# Fitting a nanobody to a Hymenobacter STAS/SEC14 protein

The surface this nanobody covers is a patch of loops and helices on a STAS/SEC14 domain-containing protein from Hymenobacter. It mixes hydrophobic, aromatic and charged side chains.

Target sequence: MRLTYRPDLRILFMRWTRLVSSQEHRTGYLQGLQFAREHQAGHWLVDLRTRGLAEAADFKWILQEFRPQMQQALPGISFRIAYLVTPYHQEVITSRLVAEEKMFRSFIEEKDAYQWLGTPMAEAS

Starting nanobody: EVQLVESGGGLVQPGGSLTLSCAASGSISSFNFLAWYRQAPGKKRELVAEINSLGRAIYMDSVKGRFTISRDNAKNSVYLQMNSLRAEDTAVYYCAALRIDEDGTHTAHWGQGTLVTVSS

Folding the sequences together gives this model.
Amino acid sequence: MRLTYRPDLRILFMRWTRLVSSQEHRTGYLQGLQFAREHQAGHWLVDLRTRGLAEAADFKWILQEFRPQMQQALPGISFRIAYLVTPYHQEVITSRLVAEEKMFRSFIEEKDAYQWLGTPMAEAS
Amino acid sequence: EVQLVESGGGLVQPGGSLTLSCAASGSISSFNFLAWYRQAPGKKRELVAEINSLGRAIYMDSVKGRFTISRDNAKNSVYLQMNSLRAEDTAVYYCAALRIDEDGTHTAHWGQGTLVTVSS
């Protein structure tokens, strides 16, 4: 998993470039959160095209353990998380995100994810 | 050019079981994902179950706990065990093999489908 921050876009990129174990999945998200704290980054592009979607148990961990840690680690930060997926995974991830459309969305095209994450964020200063 | 051939479909009563098989004409070990999709009349084709090359699987919510996907790389085959079948499981079932590269380029191979009918 690769982490980069584009300060011109104010987007944190979390790119999952291979299949991972449950432990690698959890470690990678916690590393991503630490990286987000360093940059105060609330707008993330999470590239899942090569890794695919998390198993049910790992997704449950995201909801029950990881998301509370996000809010605790970045208080006062507005989040938008764009998941980049292939068409073959879009229906499943959309069903996982249905209750939180303001914070989480899935995209097939990277350009559409950039548009939704917005242009550079001037609101924070 | 990999070809996929499904088998094992048929007519079954509610509560029954079927095993679907998908035989590949070549190695399946190079594909990131092997999957079963289904399409009922008048509906979109939908993902039923998927297994990656590490053996980790995802399922649509309505089949979780009833269906199991598995793979046998030595036989170049993927399977779908379907238990506790319901009328709403009636569909044509398609085997798929997906290759997705690091840059997000993707290729899918599809079988011709096998019909499953759940009816009393």

Numbering runs sequentially along each chain, without an antibody scheme. The nanobody's CDR2 loop meets target Leu19, Val20 and the stretch around Glu55, while CDR3 reaches target Arg49, Thr50 and Thr86 through Tyr88. All structures and binding changes here are computed, not measured.

## Round 1: L54N

Leu54 in CDR2 rests against target Leu19 and Val20. What happens when it becomes asparagine?

Result: Predicted affinity falls sharply, and no reliable binding pose emerges. A polar amide is probably a poor partner for these two hydrophobic side chains.

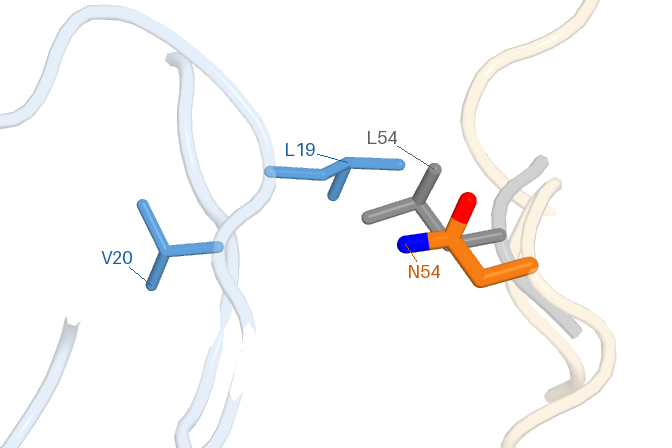
L54N beside target Leu19 and Val20, with the old side chain gray, the new one orange and target residues blue. In every panel, a dashed line is a polar contact in that particular model; a bond that most other predictions lack is treated as absent in the text.

## Round 2: G104D

Gly104 in CDR3 just grazes target Arg49. How does aspartate fare here?

Result: The variant is a far poorer predicted binder, with no dependable pose. Despite the opposite charge nearby, the loop may need glycine's small size or backbone freedom.

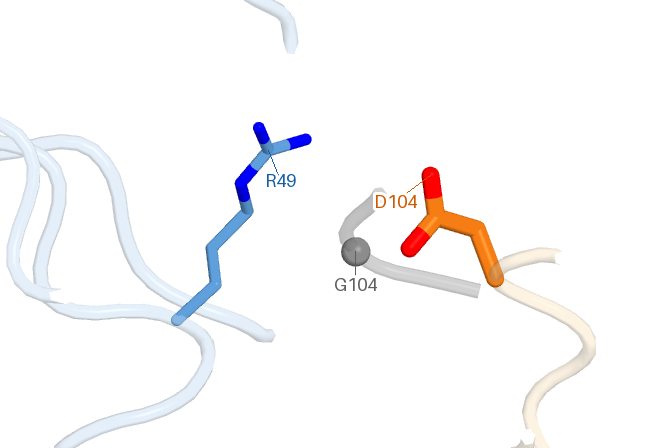
G104D near target Arg49, with the variant overlaid on the earlier design's pose.

## Round 3: A57K

The backbone of CDR2's Ala57 hydrogen-bonds to target Glu55. What does lysine do in its place?

Result: Predicted affinity rises, making this the best design so far. Lys57 only brushes target Glu55, while framework Trp110 gains contact with target Tyr88. The local contacts do not explain the gain.

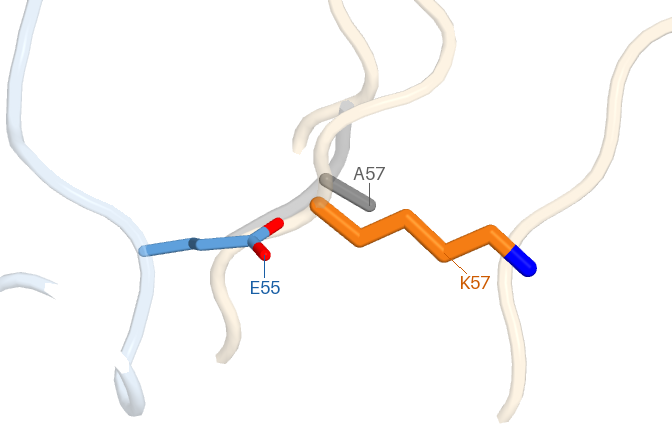
A57K beside target Glu55.

## Round 4: E102F

Glu102 in CDR3 lies against target Thr17, and its backbone hydrogen-bonds to target Thr50. What if it becomes phenylalanine?

Result: The mutation is expected to hurt badly. The backbone bond survives and binder Phe33 gains contact with target Arg51, but packing is lost at target Thr17 and between binder His106 and target Thr86. The ring may unsettle CDR3.

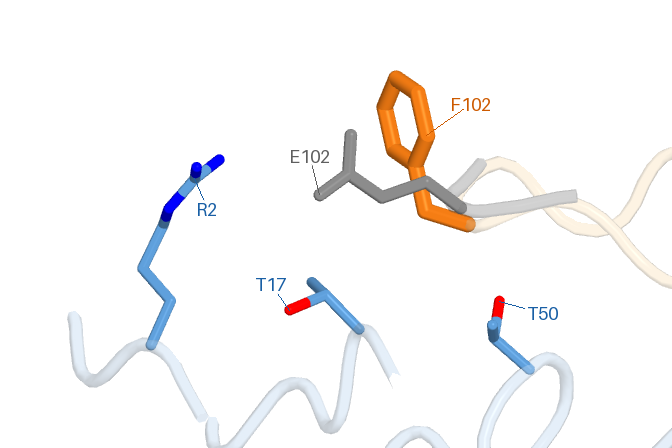
E102F with target Arg2, Thr17 and Thr50.

## Round 5: D103S/H106V

In CDR3, Asp103 skims target Arg49 and Thr50, while His106 sits against target Thr86, Pro87 and Tyr88. How do serine and valine compare?

Result: The variant is predicted to bind far worse and cannot be placed reliably. Losing histidine's broad contact is a plausible cause, though neither mutation is tested alone.

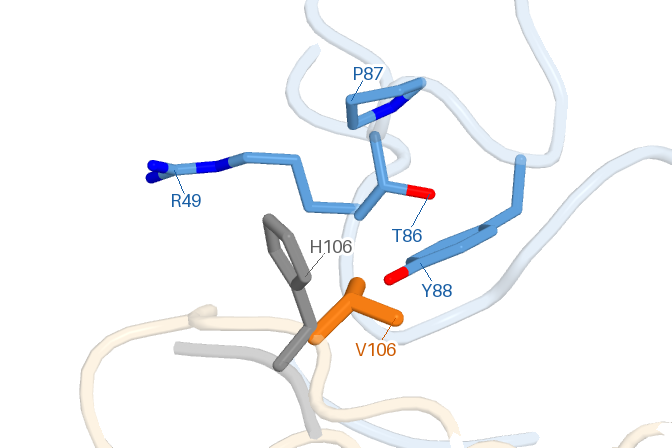
H106V overlaid on the earlier design's pose, with target Arg49, Thr86, Pro87 and Tyr88.

## Round 6: N52D/L98I

Asn52 in CDR2 touches target Leu19, and Leu98 in CDR3 touches target Tyr88. What follows from swapping in aspartate and isoleucine?

Result: Predicted affinity falls steeply, leaving the pose uncertain. A charge beside the target's leucine or altered branching against its tyrosine could be responsible.

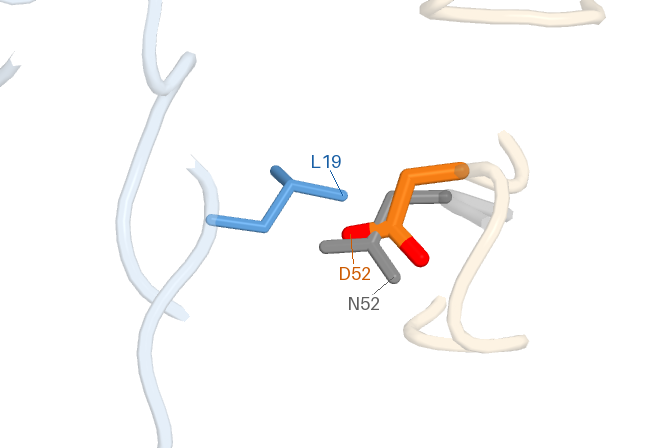
N52D beside target Leu19.

## Round 7: I58L/A108H

Ile58 in CDR2 meets target Leu53, and Ala108 in CDR3 meets target Tyr88. What do leucine and histidine bring?

Result: This is expected to be a much weaker binder, and no trustworthy pose appears. Histidine may crowd target Tyr88, but its effect cannot be separated from that of I58L.

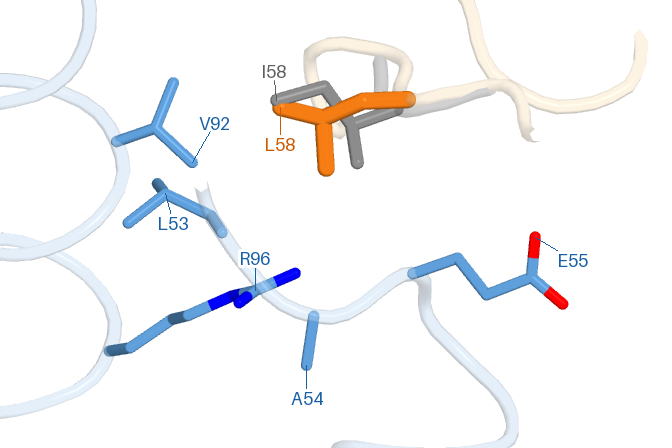
I58L with target Leu53, Ala54, Glu55, Val92 and Arg96.

## Round 8: E102W

What if CDR3's Glu102, with its packing against target Thr17 and backbone bond to target Thr50, becomes tryptophan?

Result: The variant is a poorer predicted binder. Trp102 only grazes both threonines, and binder His106 and Trp110 lose their respective packing against target Thr86 and Tyr88. Like phenylalanine, tryptophan seems ill suited to this polar spot.

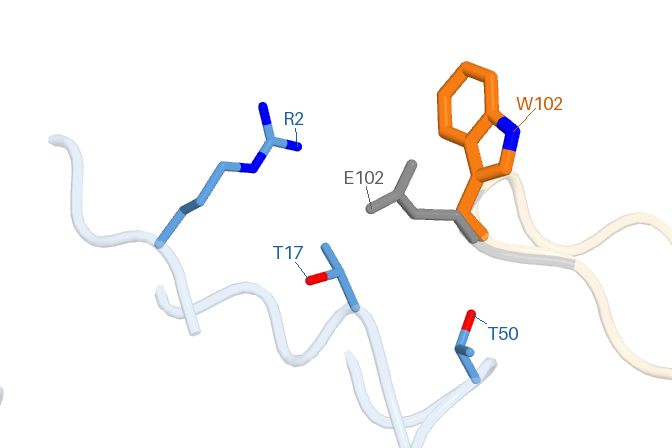
E102W with target Arg2, Thr17 and Thr50.

## Round 9: S53A/I58V

In CDR2, Ser53 lightly touches target Leu19, and Ile58 leans on target Leu53. What comes of trimming them to alanine and valine?

Result: The pair is expected to help, and joins A57K in the best design so far. Ala53 and Val58 keep the same contacts, so neither the reason nor the responsible mutation is evident.

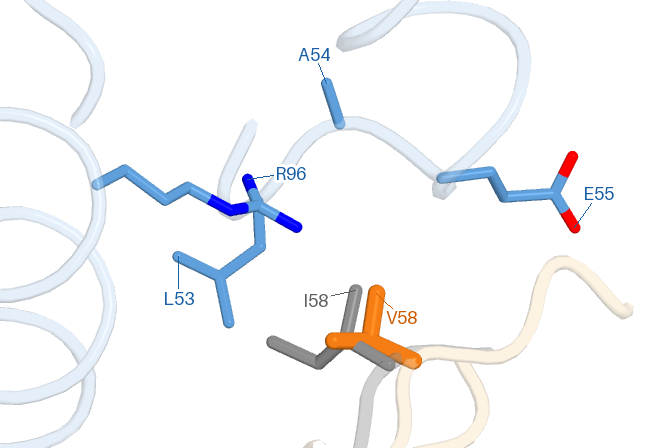
I58V with target Leu53, Ala54, Glu55 and Arg96.

## Round 10: R56K

Arg56 in CDR2 lies against target Ser22 and Glu55 and forms salt bridges with target Glu55 and Asp58. How does lysine compare?

Result: Predicted affinity falls a long way. The pose changes, leaving Lys56 in faint contact with target Glu38 and His39. Binder Lys57 loses its backbone bond to target Glu55, and binder His106 leaves target Thr86. Bridging both acids probably takes arginine's broad guanidinium group as well as its charge.

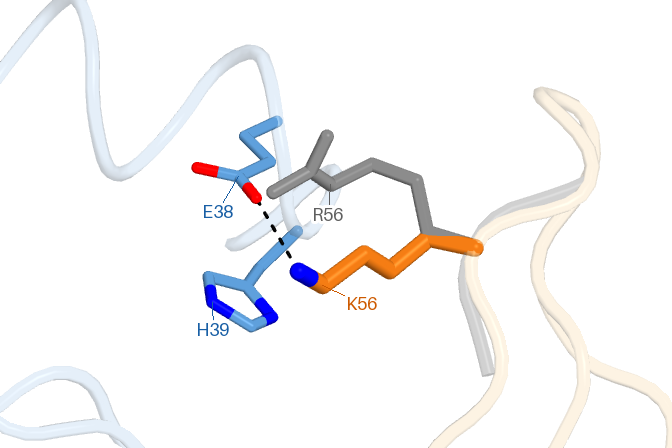
R56K near target Glu38 and His39, with the old binder overlaid on the new pose.

## Round 11: F33L/L98V

Phe33 in CDR1 contacts target Leu19, Gly52 and His89, while CDR3's Leu98 contacts target Tyr88. What happens with leucine and valine, respectively?

Result: The variant is predicted to bind much worse, with no reliable pose. Both side chains shrink, so either could leave a gap in the interface.

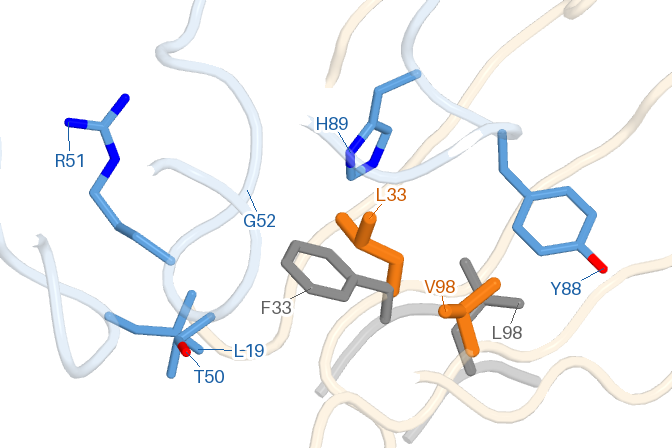
F33L/L98V with target Leu19, Gly52, Tyr88, His89 and their neighbors.

## Round 12: G104N

Gly104 in CDR3 now brushes target Arg49 and Thr50. What does asparagine change?

Result: The mutation is expected to hurt. Asn104 packs against target Arg49 and hydrogen-bonds to target Thr50, but binder Ile100, Asp101 and Glu102 lose their respective interactions with target Thr86, Thr50 and Thr17. As with aspartate, adding a side chain may distort the loop.

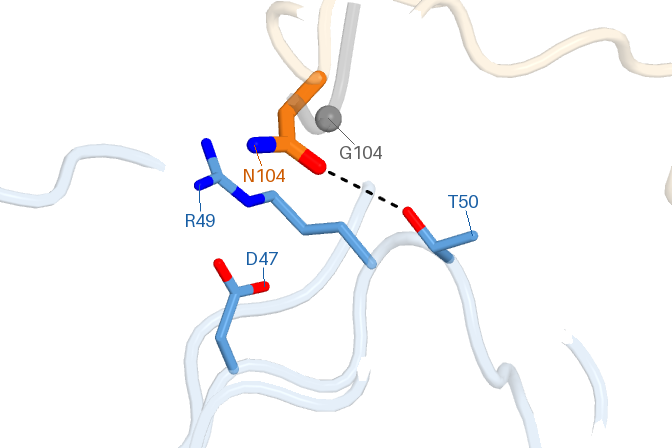
G104N with target Asp47, Arg49 and Thr50.

## Round 13: I100N

Ile100 in CDR3 nestles against target Arg49 and Thr86. How does the design respond to asparagine here?

Result: It is a much poorer predicted binder. In a shifted pose, Asn100 hydrogen-bonds to the backbone of target Arg49 and touches target Thr50. Binder Glu102 leaves target Thr17, and binder His106 loses its packing with target Pro87 and Tyr88. Isoleucine's nonpolar bulk likely keeps CDR3 seated.

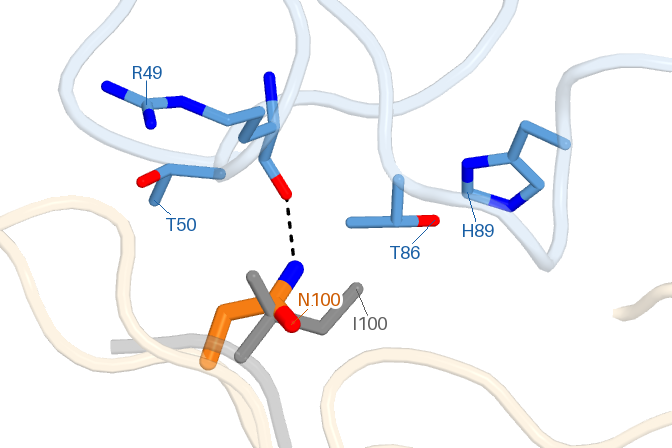
I100N with target Arg49, Thr50, Thr86 and His89.

## Round 14: K57V

In the best design so far, CDR2's Lys57 makes a backbone hydrogen bond to target Glu55. What if valine replaces it?

Result: Predicted affinity is essentially unchanged, and lysine stays. Valine makes the same backbone bond, suggesting that positive charge is unnecessary here.

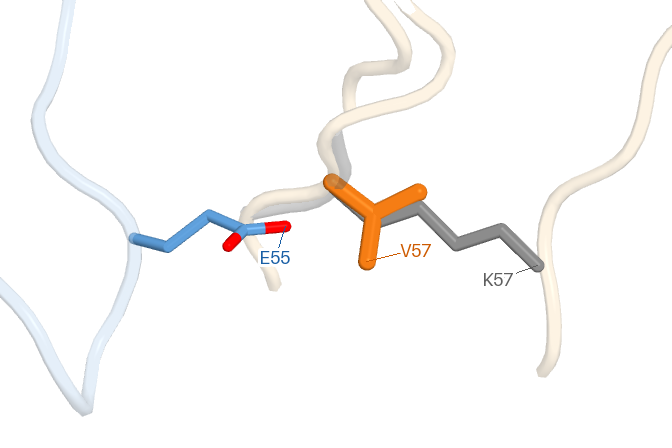
K57V beside target Glu55.

## Round 15: N52F

Asn52 in CDR2 sits against target Leu19. How does phenylalanine fare there?

Result: The variant is expected to be a far weaker binder, and its placement is uncertain. Although the neighbor is hydrophobic, there may be too little room for a ring.

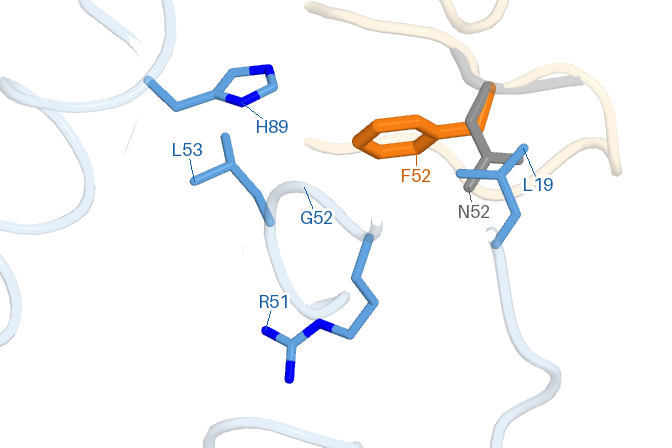
N52F overlaid on the earlier design's pose, with target Leu19, Arg51, Gly52, Leu53 and His89.

## Round 16: K57Y/E102L

Lys57 in CDR2 bonds through its backbone to target Glu55, and Glu102 in CDR3 rests on target Thr17. What do tyrosine and leucine do?

Result: Predicted affinity falls. Both new residues only skim those partners, and binder His106 loses contact with target Thr86. The resemblance to earlier Glu102 replacements points toward E102L, though K57Y may contribute.

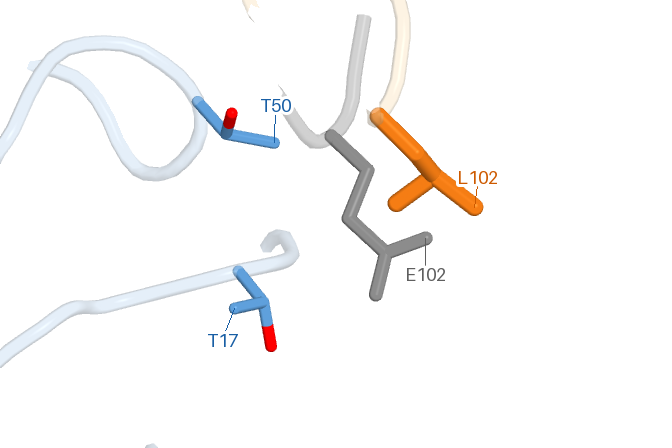
E102L with target Thr17 and Thr50.

## Round 17: A108K

Ala108 in CDR3 lies against target Tyr88. What happens when it becomes lysine?

Result: The mutation is expected to hurt greatly. Lys108 still meets the tyrosine, but binder Ile100, Asp101 and Glu102 lose their respective interactions with target Thr86, Thr50 and Thr17. Accommodating the longer side chain may displace the rest of CDR3.

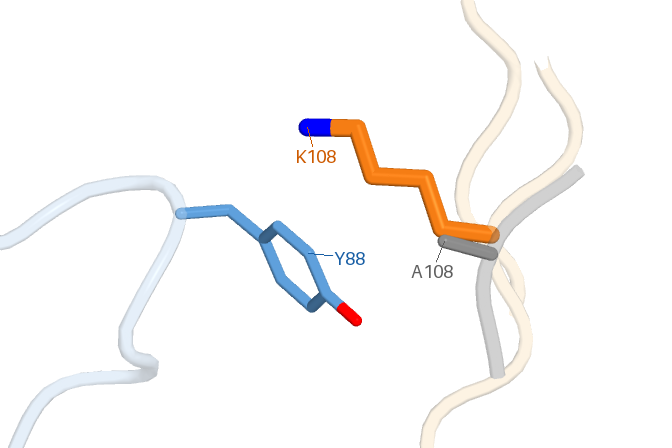
A108K beside target Tyr88.

## Round 18: L54W/H106Y

Leu54 in CDR2 covers target Leu19 and Val20. His106 in CDR3 lies along target Thr86 through Tyr88, hydrogen-bonding to the tyrosine. How do tryptophan and tyrosine compare?

Result: The variant is predicted to bind far worse, without a dependable pose. Either larger side chain could overfill its site, and the pair does not reveal which.

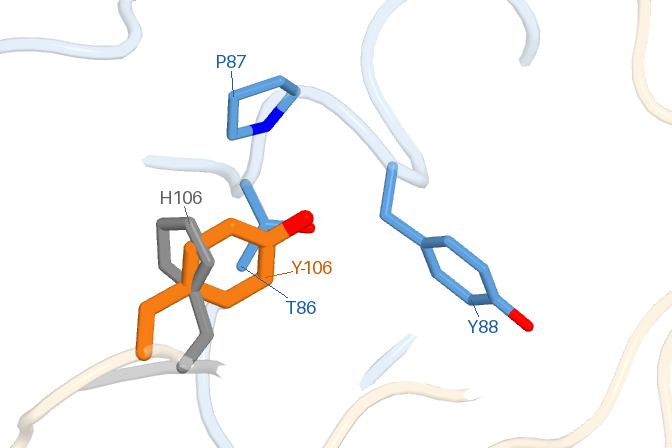
H106Y with target Thr86, Pro87 and Tyr88.

## Which design ranks highest?

The round 9 design, carrying S53A/A57K/I58V, is a far better predicted binder than the start, and its interface is modelled with confidence.

Final sequence: EVQLVESGGGLVQPGGSLTLSCAASGSISSFNFLAWYRQAPGKKRELVAEINALGRKVYMDSVKGRFTISRDNAKNSVYLQMNSLRAEDTAVYYCAALRIDEDGTHTAHWGQGTLVTVSS

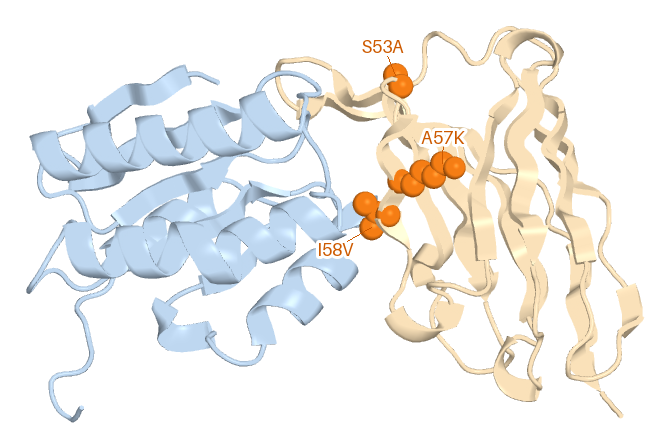
The final complex, with the target pale blue, the binder pale orange and the S53A/A57K/I58V side chains as orange spheres.

## What does this target want from a binder?

The predictions favor hydrophobic cover for target Leu19 and Val20 from binder Leu54, with Phe33 and a compact Asn52 alongside. Target Glu55 and Asp58 favor arginine at binder position 56. Nearby in CDR2, lysine and valine serve about equally at 57, and Ala53 and Val58 are favored as a pair.

Target Tyr88 is surrounded by binder Leu98, His106, Trp110 and a small Ala108, though the evidence for keeping Phe33, Leu98 and His106 comes only from paired mutations. Binder Tyr37 and Glu50, never varied, hydrogen-bond to target Tyr88's backbone and His89, respectively. Along target Arg49 and Thr50, CDR3 makes backbone hydrogen bonds, and the predictions favor nonpolar Ile100, polar Glu102 and flexible Gly104 in that loop.

They argue against asparagine at binder positions 54 and 100, lysine at 56, bulk at 52 or 108, aromatic rings at 102 and a side chain at 104. A new local contact is not expected to help when it costs CDR3 its existing ones.